# Designing a minibinder against a Pseudomonas tail fiber assembly protein

Target, Pseudomonas tail fiber assembly protein: MFDPQMKYYRDEPWDGLAMIHAFKADGAQDEHIGKSLVPMTEAEVEDYYRRTLTLDPLGVAQAEILRLRGLADSAIAPLQDAVDLDDAREAEAARLKTWKRYRVALNRLPEQPGYPTEIDWPALPS

Starting binder: PSREAMEVREQQVYAQIMFVRYAHLIAIAAGDDSPENYAKKKRLQARFYELRAELYAVRRWLAEN

Predicted complex (target, then binder):
């Protein structure tokens, strides 16, 4: 929450792609405040806290993993059928391997040290 | 790259920007003056600007393709 021992600044433009910055209110850090930063009121700081802290990073990450897992499963199923029937073309077997590597990477995302707030997402296969 | 892959990437980068801001705000709110927390805040700031630059590049690509 807002700390009266700090003073707060924002980037321009103030939209969903801007970040809050905090400095000590006593002036000790004033030479380090970027010239393009705009001071924030207490009300603006409290609104930023409220909007930012209502995020559920774990829930959002889990939902996206489920969605991408579904894409992978849908891509894998017909390719796997072709392999199982000994009817896969070389390109189909290669694509199956690529999608399976992707699915493994998705399943291992919770093991990343930054999970769920800093995730190195595997690239969606083309 | 496919348009679908770039649309997925846009969504992922946007979400990561929001999460990096979340983690950065937690580090600010902790009120911890330790060198470790200072370094964490600086790393998160740098990461934010990297992601924002990537998001702009992805959006530019999508607008052109």
């Amino acid at each position: 929450m807002f700390d009266p021992q700090m003073k707060y600044y924002r980037d321009e433009p103030w939209d969903g792609l801007a970040m809050i910055h905090a400095f000590k209110a006593d002036g000790a850090q004033d030479e380090h405040i970027g010239k393009s930063l705009v001071p924030m009121t207490e009300a603006e700081v409290e609104d930023y806290y409220r909007r930012t802290l209502t995020l559920d990073p774990l829930g959002v990450a889990q939902a996206e993993i489920l969605r991408l897992r579904g894409l992978a499963d849908s891509a894998i199923a017909p390719l796997q059928d072709a392999v199982d029937l000994d009817d896969a073309r070389e390109a189909e077997a290669a694509r199956l391997k690529t999608w399976k590597r992707y699915r493994v990477a998705l399943n291992r995302l919770p093991e990343q040290p930054g999970y769920p707030t800093e995730i190195d997402w595997p690239a969606l296969p083309s | 790259p496919s348009r679908e892959a770039m649309e997925v990437r846009e969504q992922q980068v946007y979400a990561q920007i929001m999460f990096v801001r979340y983690a950065h705000l937690i580090a600010i709110a902790a009120g911890d003056d330790s060198p470790e927390n200072y370094a964490k805040k600086k790393r998160l700031q740098a990461r934010f600007y990297e992601l924002r630059a990537e998001l702009y590049a992805v959006r530019r690509w999508l607008a052109e393709n």

All structures and binding effects described here were computed, not measured.

1. The first candidate was Q12N+R21L. Binder Q12 lay against target W121, while R21 touched target M19 and Y48 and hydrogen-bonded to the backbone of A18. The pair was predicted to weaken binding, and the starting design remained the current lead. No reliable pose emerged, although leucine's inability to make that hydrogen bond may have contributed.

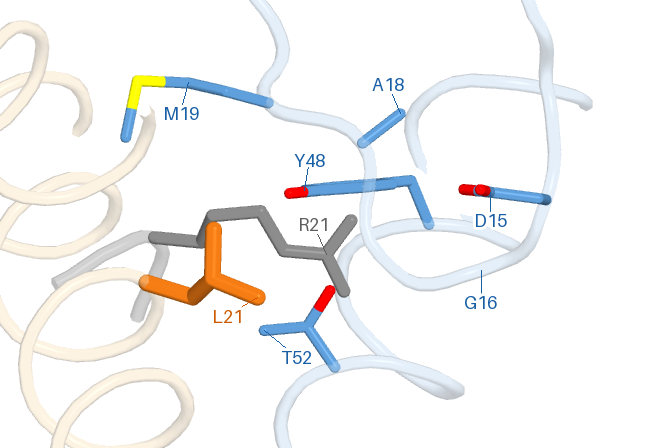
R21L (old side chain gray, new orange) beside target A18, M19 and Y48 (blue). Here and below, any dashes link polar atoms that lie close in one sampled model; a bond that most other predictions lack is treated as absent in the text.

2. In L25F+R47H, binder L25 had nestled among target Y48, Y49, T52 and L53, and R47 had grazed target E118. The candidate came out far behind in the prediction and was dropped. Its placement was uncertain, but a rigid ring may have fitted poorly in leucine's space.

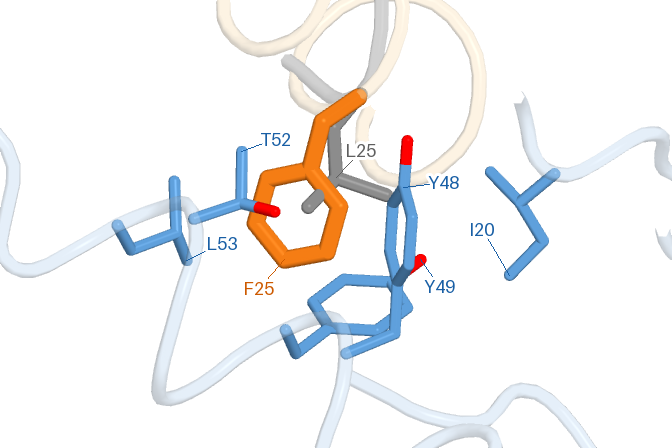
L25F, overlaid on the earlier pose, with target Y48, Y49, T52 and L53.

3. Q12R+R21F changed the binder residues facing target W121 and target A18, M19 and Y48, respectively. It was predicted to diminish binding sharply and was discarded. The model found no convincing arrangement; like leucine, phenylalanine offered the target backbone no side-chain hydrogen bond.

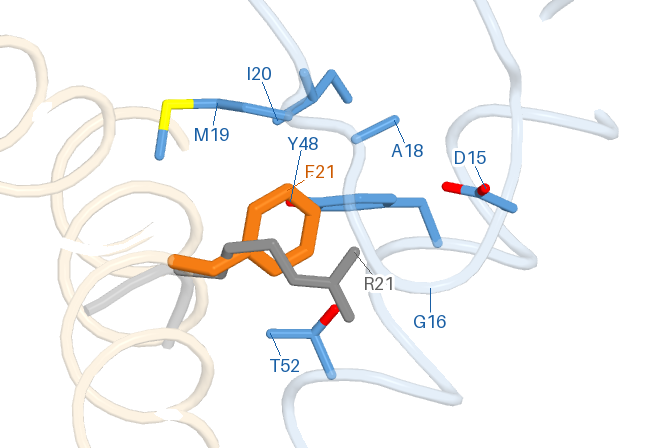
R21F, overlaid on the earlier pose, with target A18, M19 and Y48.

4. V8Y+R52Q replaced binder V8, which touched target L124, and R52, which formed a salt bridge with target D11 and both touched L17 and hydrogen-bonded to its backbone. Predicted binding weakened, so the current lead stood. Y8 found no stable partner, Q52 only brushed target L17, and binder E4, Q12 and Q16 lost contacts. Either swap could have loosened the interface.

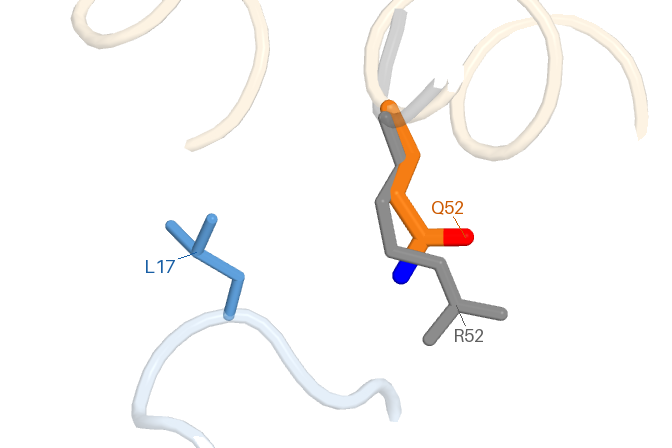
R52Q near target L17, with the old binder overlaid on the new pose.

5. Next came R21N+Y22R. Binder R21 bonded to the backbone of target A18, and Y22 rested on target T52, L53, L55 and P57. The pair was predicted to strengthen binding and became the current lead. N21 hydrogen-bonded to the target backbone at both L17 and A18; R22 kept most of tyrosine's contacts and bonded to the backbone of L55. Binder H24 also gained a backbone bond, to target I20. These additions plausibly outweighed bonds lost by binder Y49 and R52.

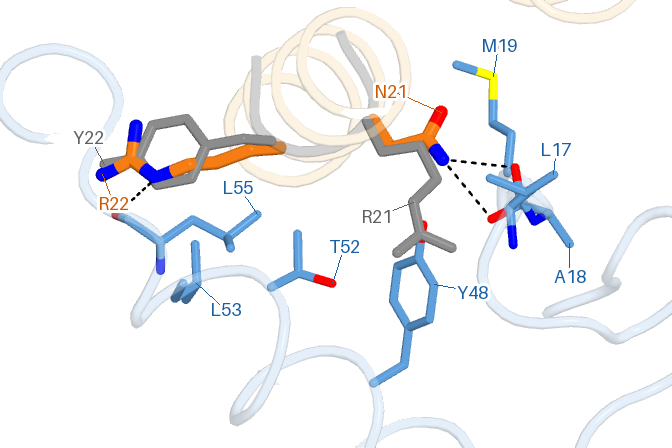
R21N+Y22R with target L17, A18, M19, T52 and L55.

6. A29M+L44I altered binder A29, which touched target Y49, and L44, at the fringe of target M19 and E118. Predicted binding was essentially unchanged, and neither swap was kept. M29 reached target L53 as binder I26 lost it, perhaps an even trade, while I44 stayed peripheral.

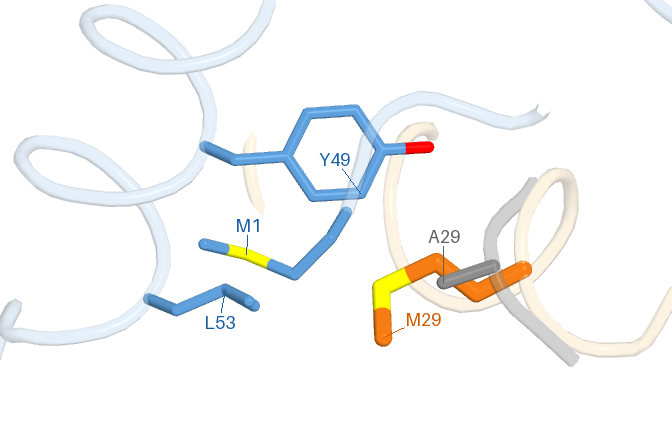
A29M with target Y49 and L53.

7. In H24K+Q45E, both original binder residues touched target M19; H24 also bonded to the backbone of target I20, and Q45 touched H21. The candidate fell far behind in the prediction and was set aside. No trustworthy pose was obtained, but burying two new charges near a methionine could have been costly.

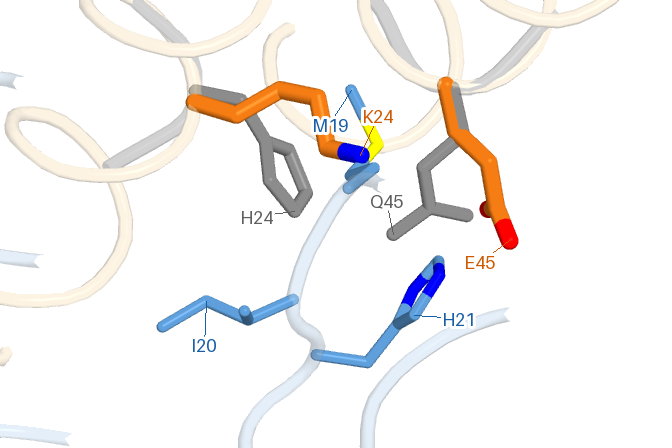
H24K+Q45E, overlaid on the earlier pose, with target M19, I20 and H21.

8. A15M+F19L changed binder A15, which had no consistent partner, and F19, which covered target L55, P57, V60 and T117. It was predicted to boost binding and became the current lead. M15 took over target V60, while L19 held the other contacts. Two flexible nonpolar side chains may have fitted this surface better than one ring.

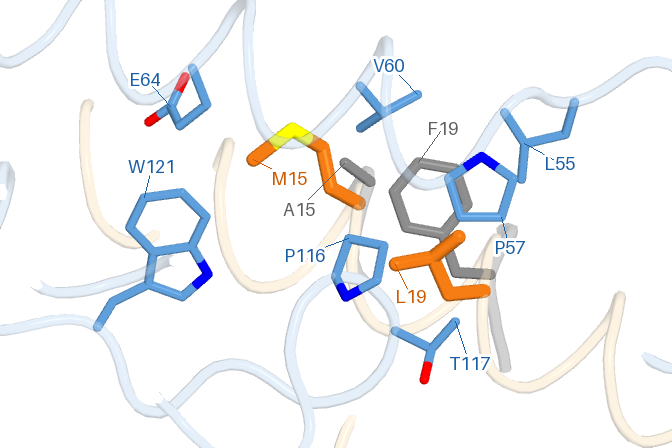
A15M+F19L with target L55, P57, V60 and T117.

9. L25N+R59F replaced binder L25, by then touching target I20 as well as Y48, Y49, T52 and L53, and R59, which skimmed target L17. A large loss of binding was predicted, and the pair was dropped. The pose was unresolved; polar asparagine probably suited that largely hydrophobic pocket poorly.

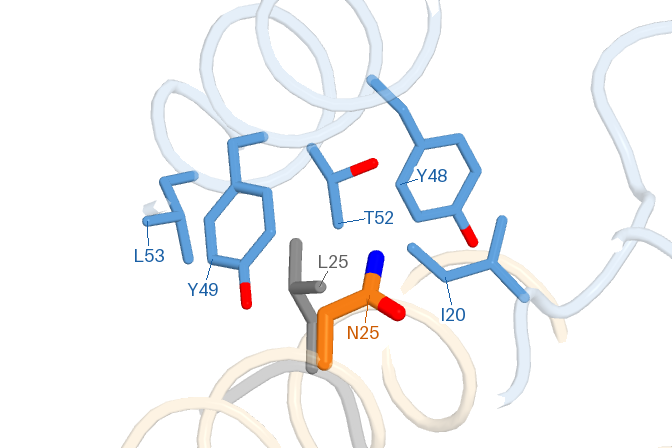
L25N, overlaid on the earlier pose, with target I20, Y48, Y49 and L53.

10. In M15R+I17K, binder M15 had rested on target V60, and binder I17 on target L17. The swaps were predicted to weaken binding greatly and were not kept. No dependable pose resulted, possibly because both put a charge against a nonpolar partner.

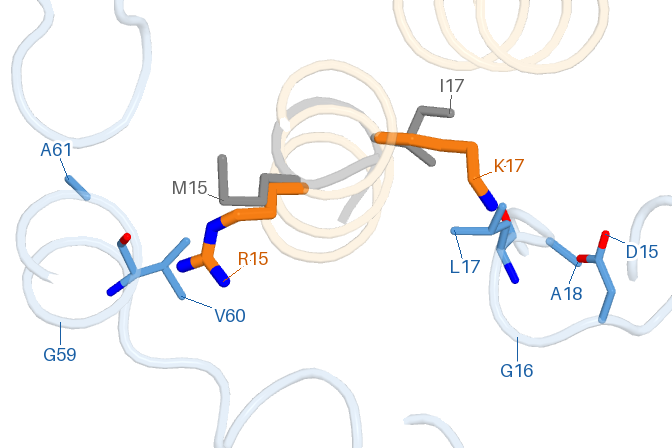
M15R+I17K, overlaid on the earlier pose, with target L17 and V60.

11. R22M+L25F changed binder R22, which lay along target T52, L55 and P57, and L25, in the pocket by target Y48 and Y49. It came out far behind in the prediction, leaving the current lead in place. M22 preserved the packing but not the backbone bond to target L55. F25 touched only the two tyrosines, and binder I26 and A29 lost contacts, suggesting that the ring disturbed the local fit.

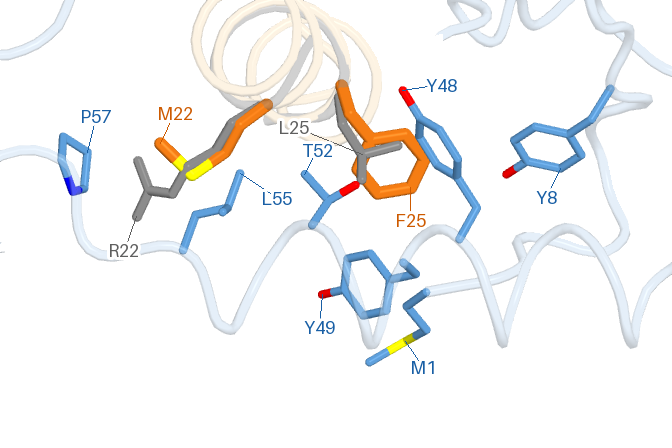
R22M+L25F with target Y48, Y49, T52, L55 and P57.

12. V8I+L25M altered binder V8, then against target L68 and L124, and the pocket residue L25. Binding was predicted to diminish, and the candidate was discarded. I8 kept valine's partners, whereas M25 lost target I20. Leucine's branched shape may have filled the pocket better.

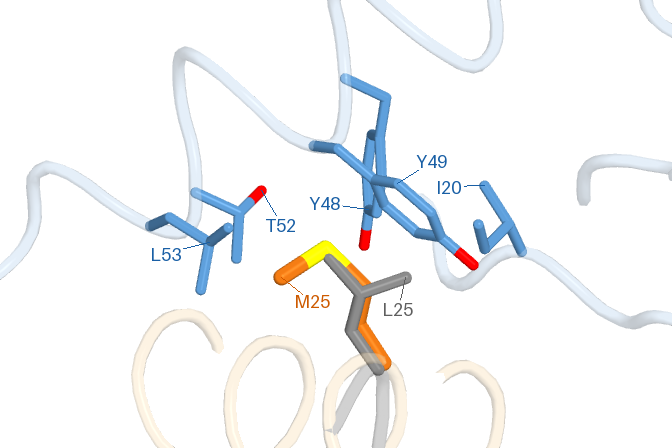
L25M with target I20, Y48, Y49, T52 and L53.

13. In Q11R+Y14V, binder Q11 had hydrogen-bonded to target E64, and Y14 had touched target L17. This candidate came out ahead in the prediction and became the current lead. R11 formed a salt bridge with target E64, despite the like charge of target R67 nearby, and binder Q12 also bonded to E64. V14 kept target L17, which binder M18 now touched too. Either charge pairing or closer packing could explain the gain.

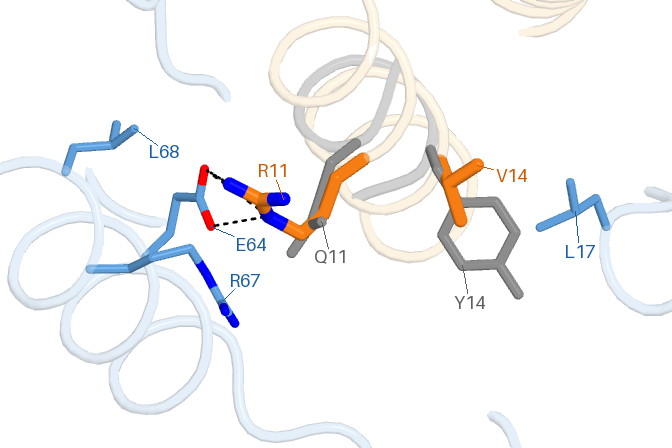
Q11R+Y14V with target L17, E64 and R67.

14. N21W+D33E replaced binder N21, bonded to the backbone of target L17 and A18, and D33, salt-bridged to target K24. It was predicted to diminish binding severely and was dropped. No credible pose was found. Since glutamate preserved the charge, bulky tryptophan displacing asparagine's bonds seemed the likelier cause.

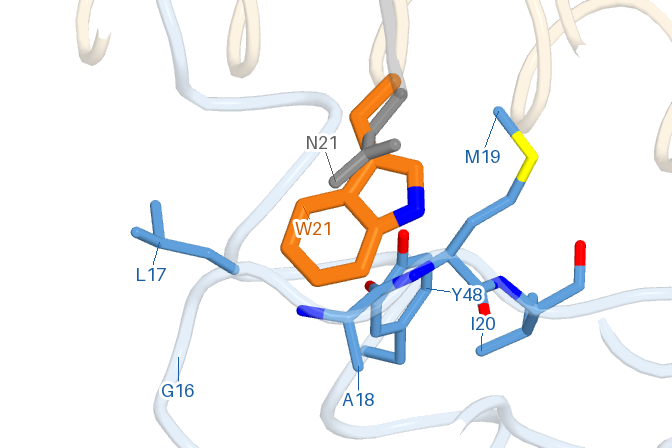
N21W, overlaid on the earlier pose, with target L17, A18 and M19.

15. A5P+I26A changed binder A5, against target L124, and I26, against target L53. The prediction put it behind the current lead, which stayed. P5 kept target L124 and added S126, but A26 made no lasting contact, and binder L19 and I28 each lost a partner. Reduced packing or proline's strain on the helix may have been responsible.

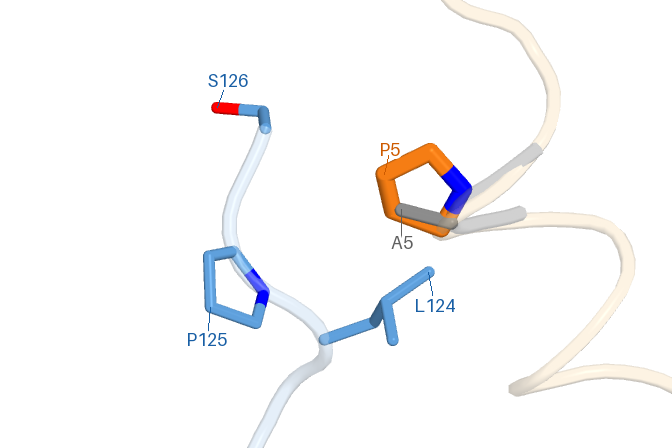
A5P with target L124 and S126.

16. N21L+H24W replaced two binder residues that flanked target M19 and bonded to the target backbone, N21 at L17 and A18, and H24 at I20. Much weaker binding was predicted, and the pair was discarded. The binder could not be placed reliably, plausibly because larger, greasier side chains disrupted those bonds.

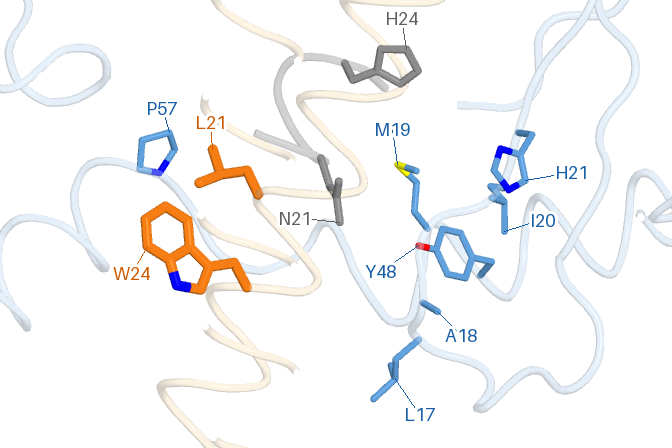
N21L+H24W, overlaid on the earlier pose, with target L17, A18, M19 and I20.

17. I17Y+L25F altered binder I17, against target L17, and L25, in its pocket. It was predicted to weaken binding and was not kept. Y17 added a hydrogen bond to target D15, but F25 missed target T52 and L53, and binder N21 and R22 each lost a backbone bond. The extra bulk probably shifted the helix.

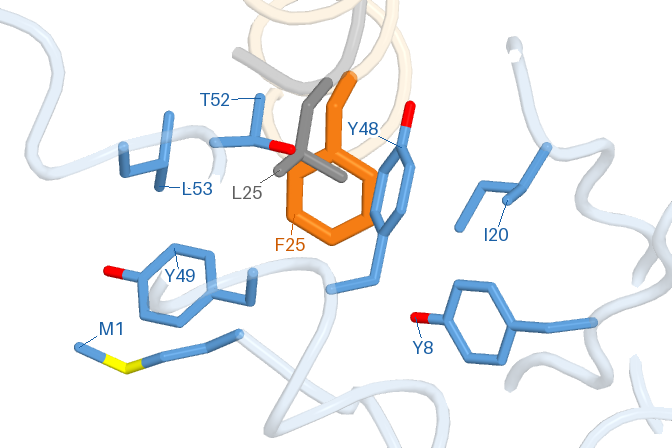
L25F with target I20, Y48, Y49, T52 and L53.

The best design was candidate 13, carrying Q11R+Y14V+A15M+F19L+R21N+Y22R. It came out far ahead of the start in the prediction, with a confidently modelled interface.

Final binder: PSREAMEVRERQVVMQIMLVNRAHLIAIAAGDDSPENYAKKKRLQARFYELRAELYAVRRWLAEN

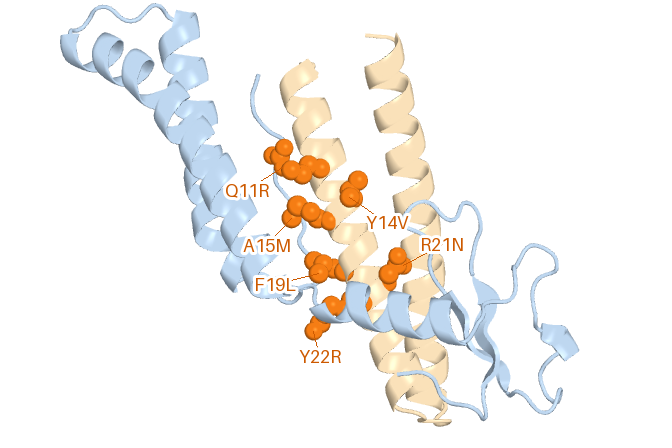
The final complex, with the target pale blue, the binder pale orange and the changed side chains as orange spheres.

The predictions favored a binder whose first helix combined snug nonpolar packing with hydrogen bonds to the target backbone, although paired swaps left individual credit uncertain. Binder position 25 was best served by leucine, among target I20, Y48, Y49, T52 and L53. Asparagine at 21, arginine at 22 and histidine at 24 supplied the backbone bonds. Medium-sized nonpolar residues suited binder positions 14, 15, 17, 19 and 26, covering target L17, L53, L55, P57 and V60, while arginine at 11 complemented target E64.

The predictions argued against phenylalanine, methionine or asparagine at binder position 25, hydrophobic residues at 21, lysine or tryptophan at 24, and positive charges at 15 and 17 together.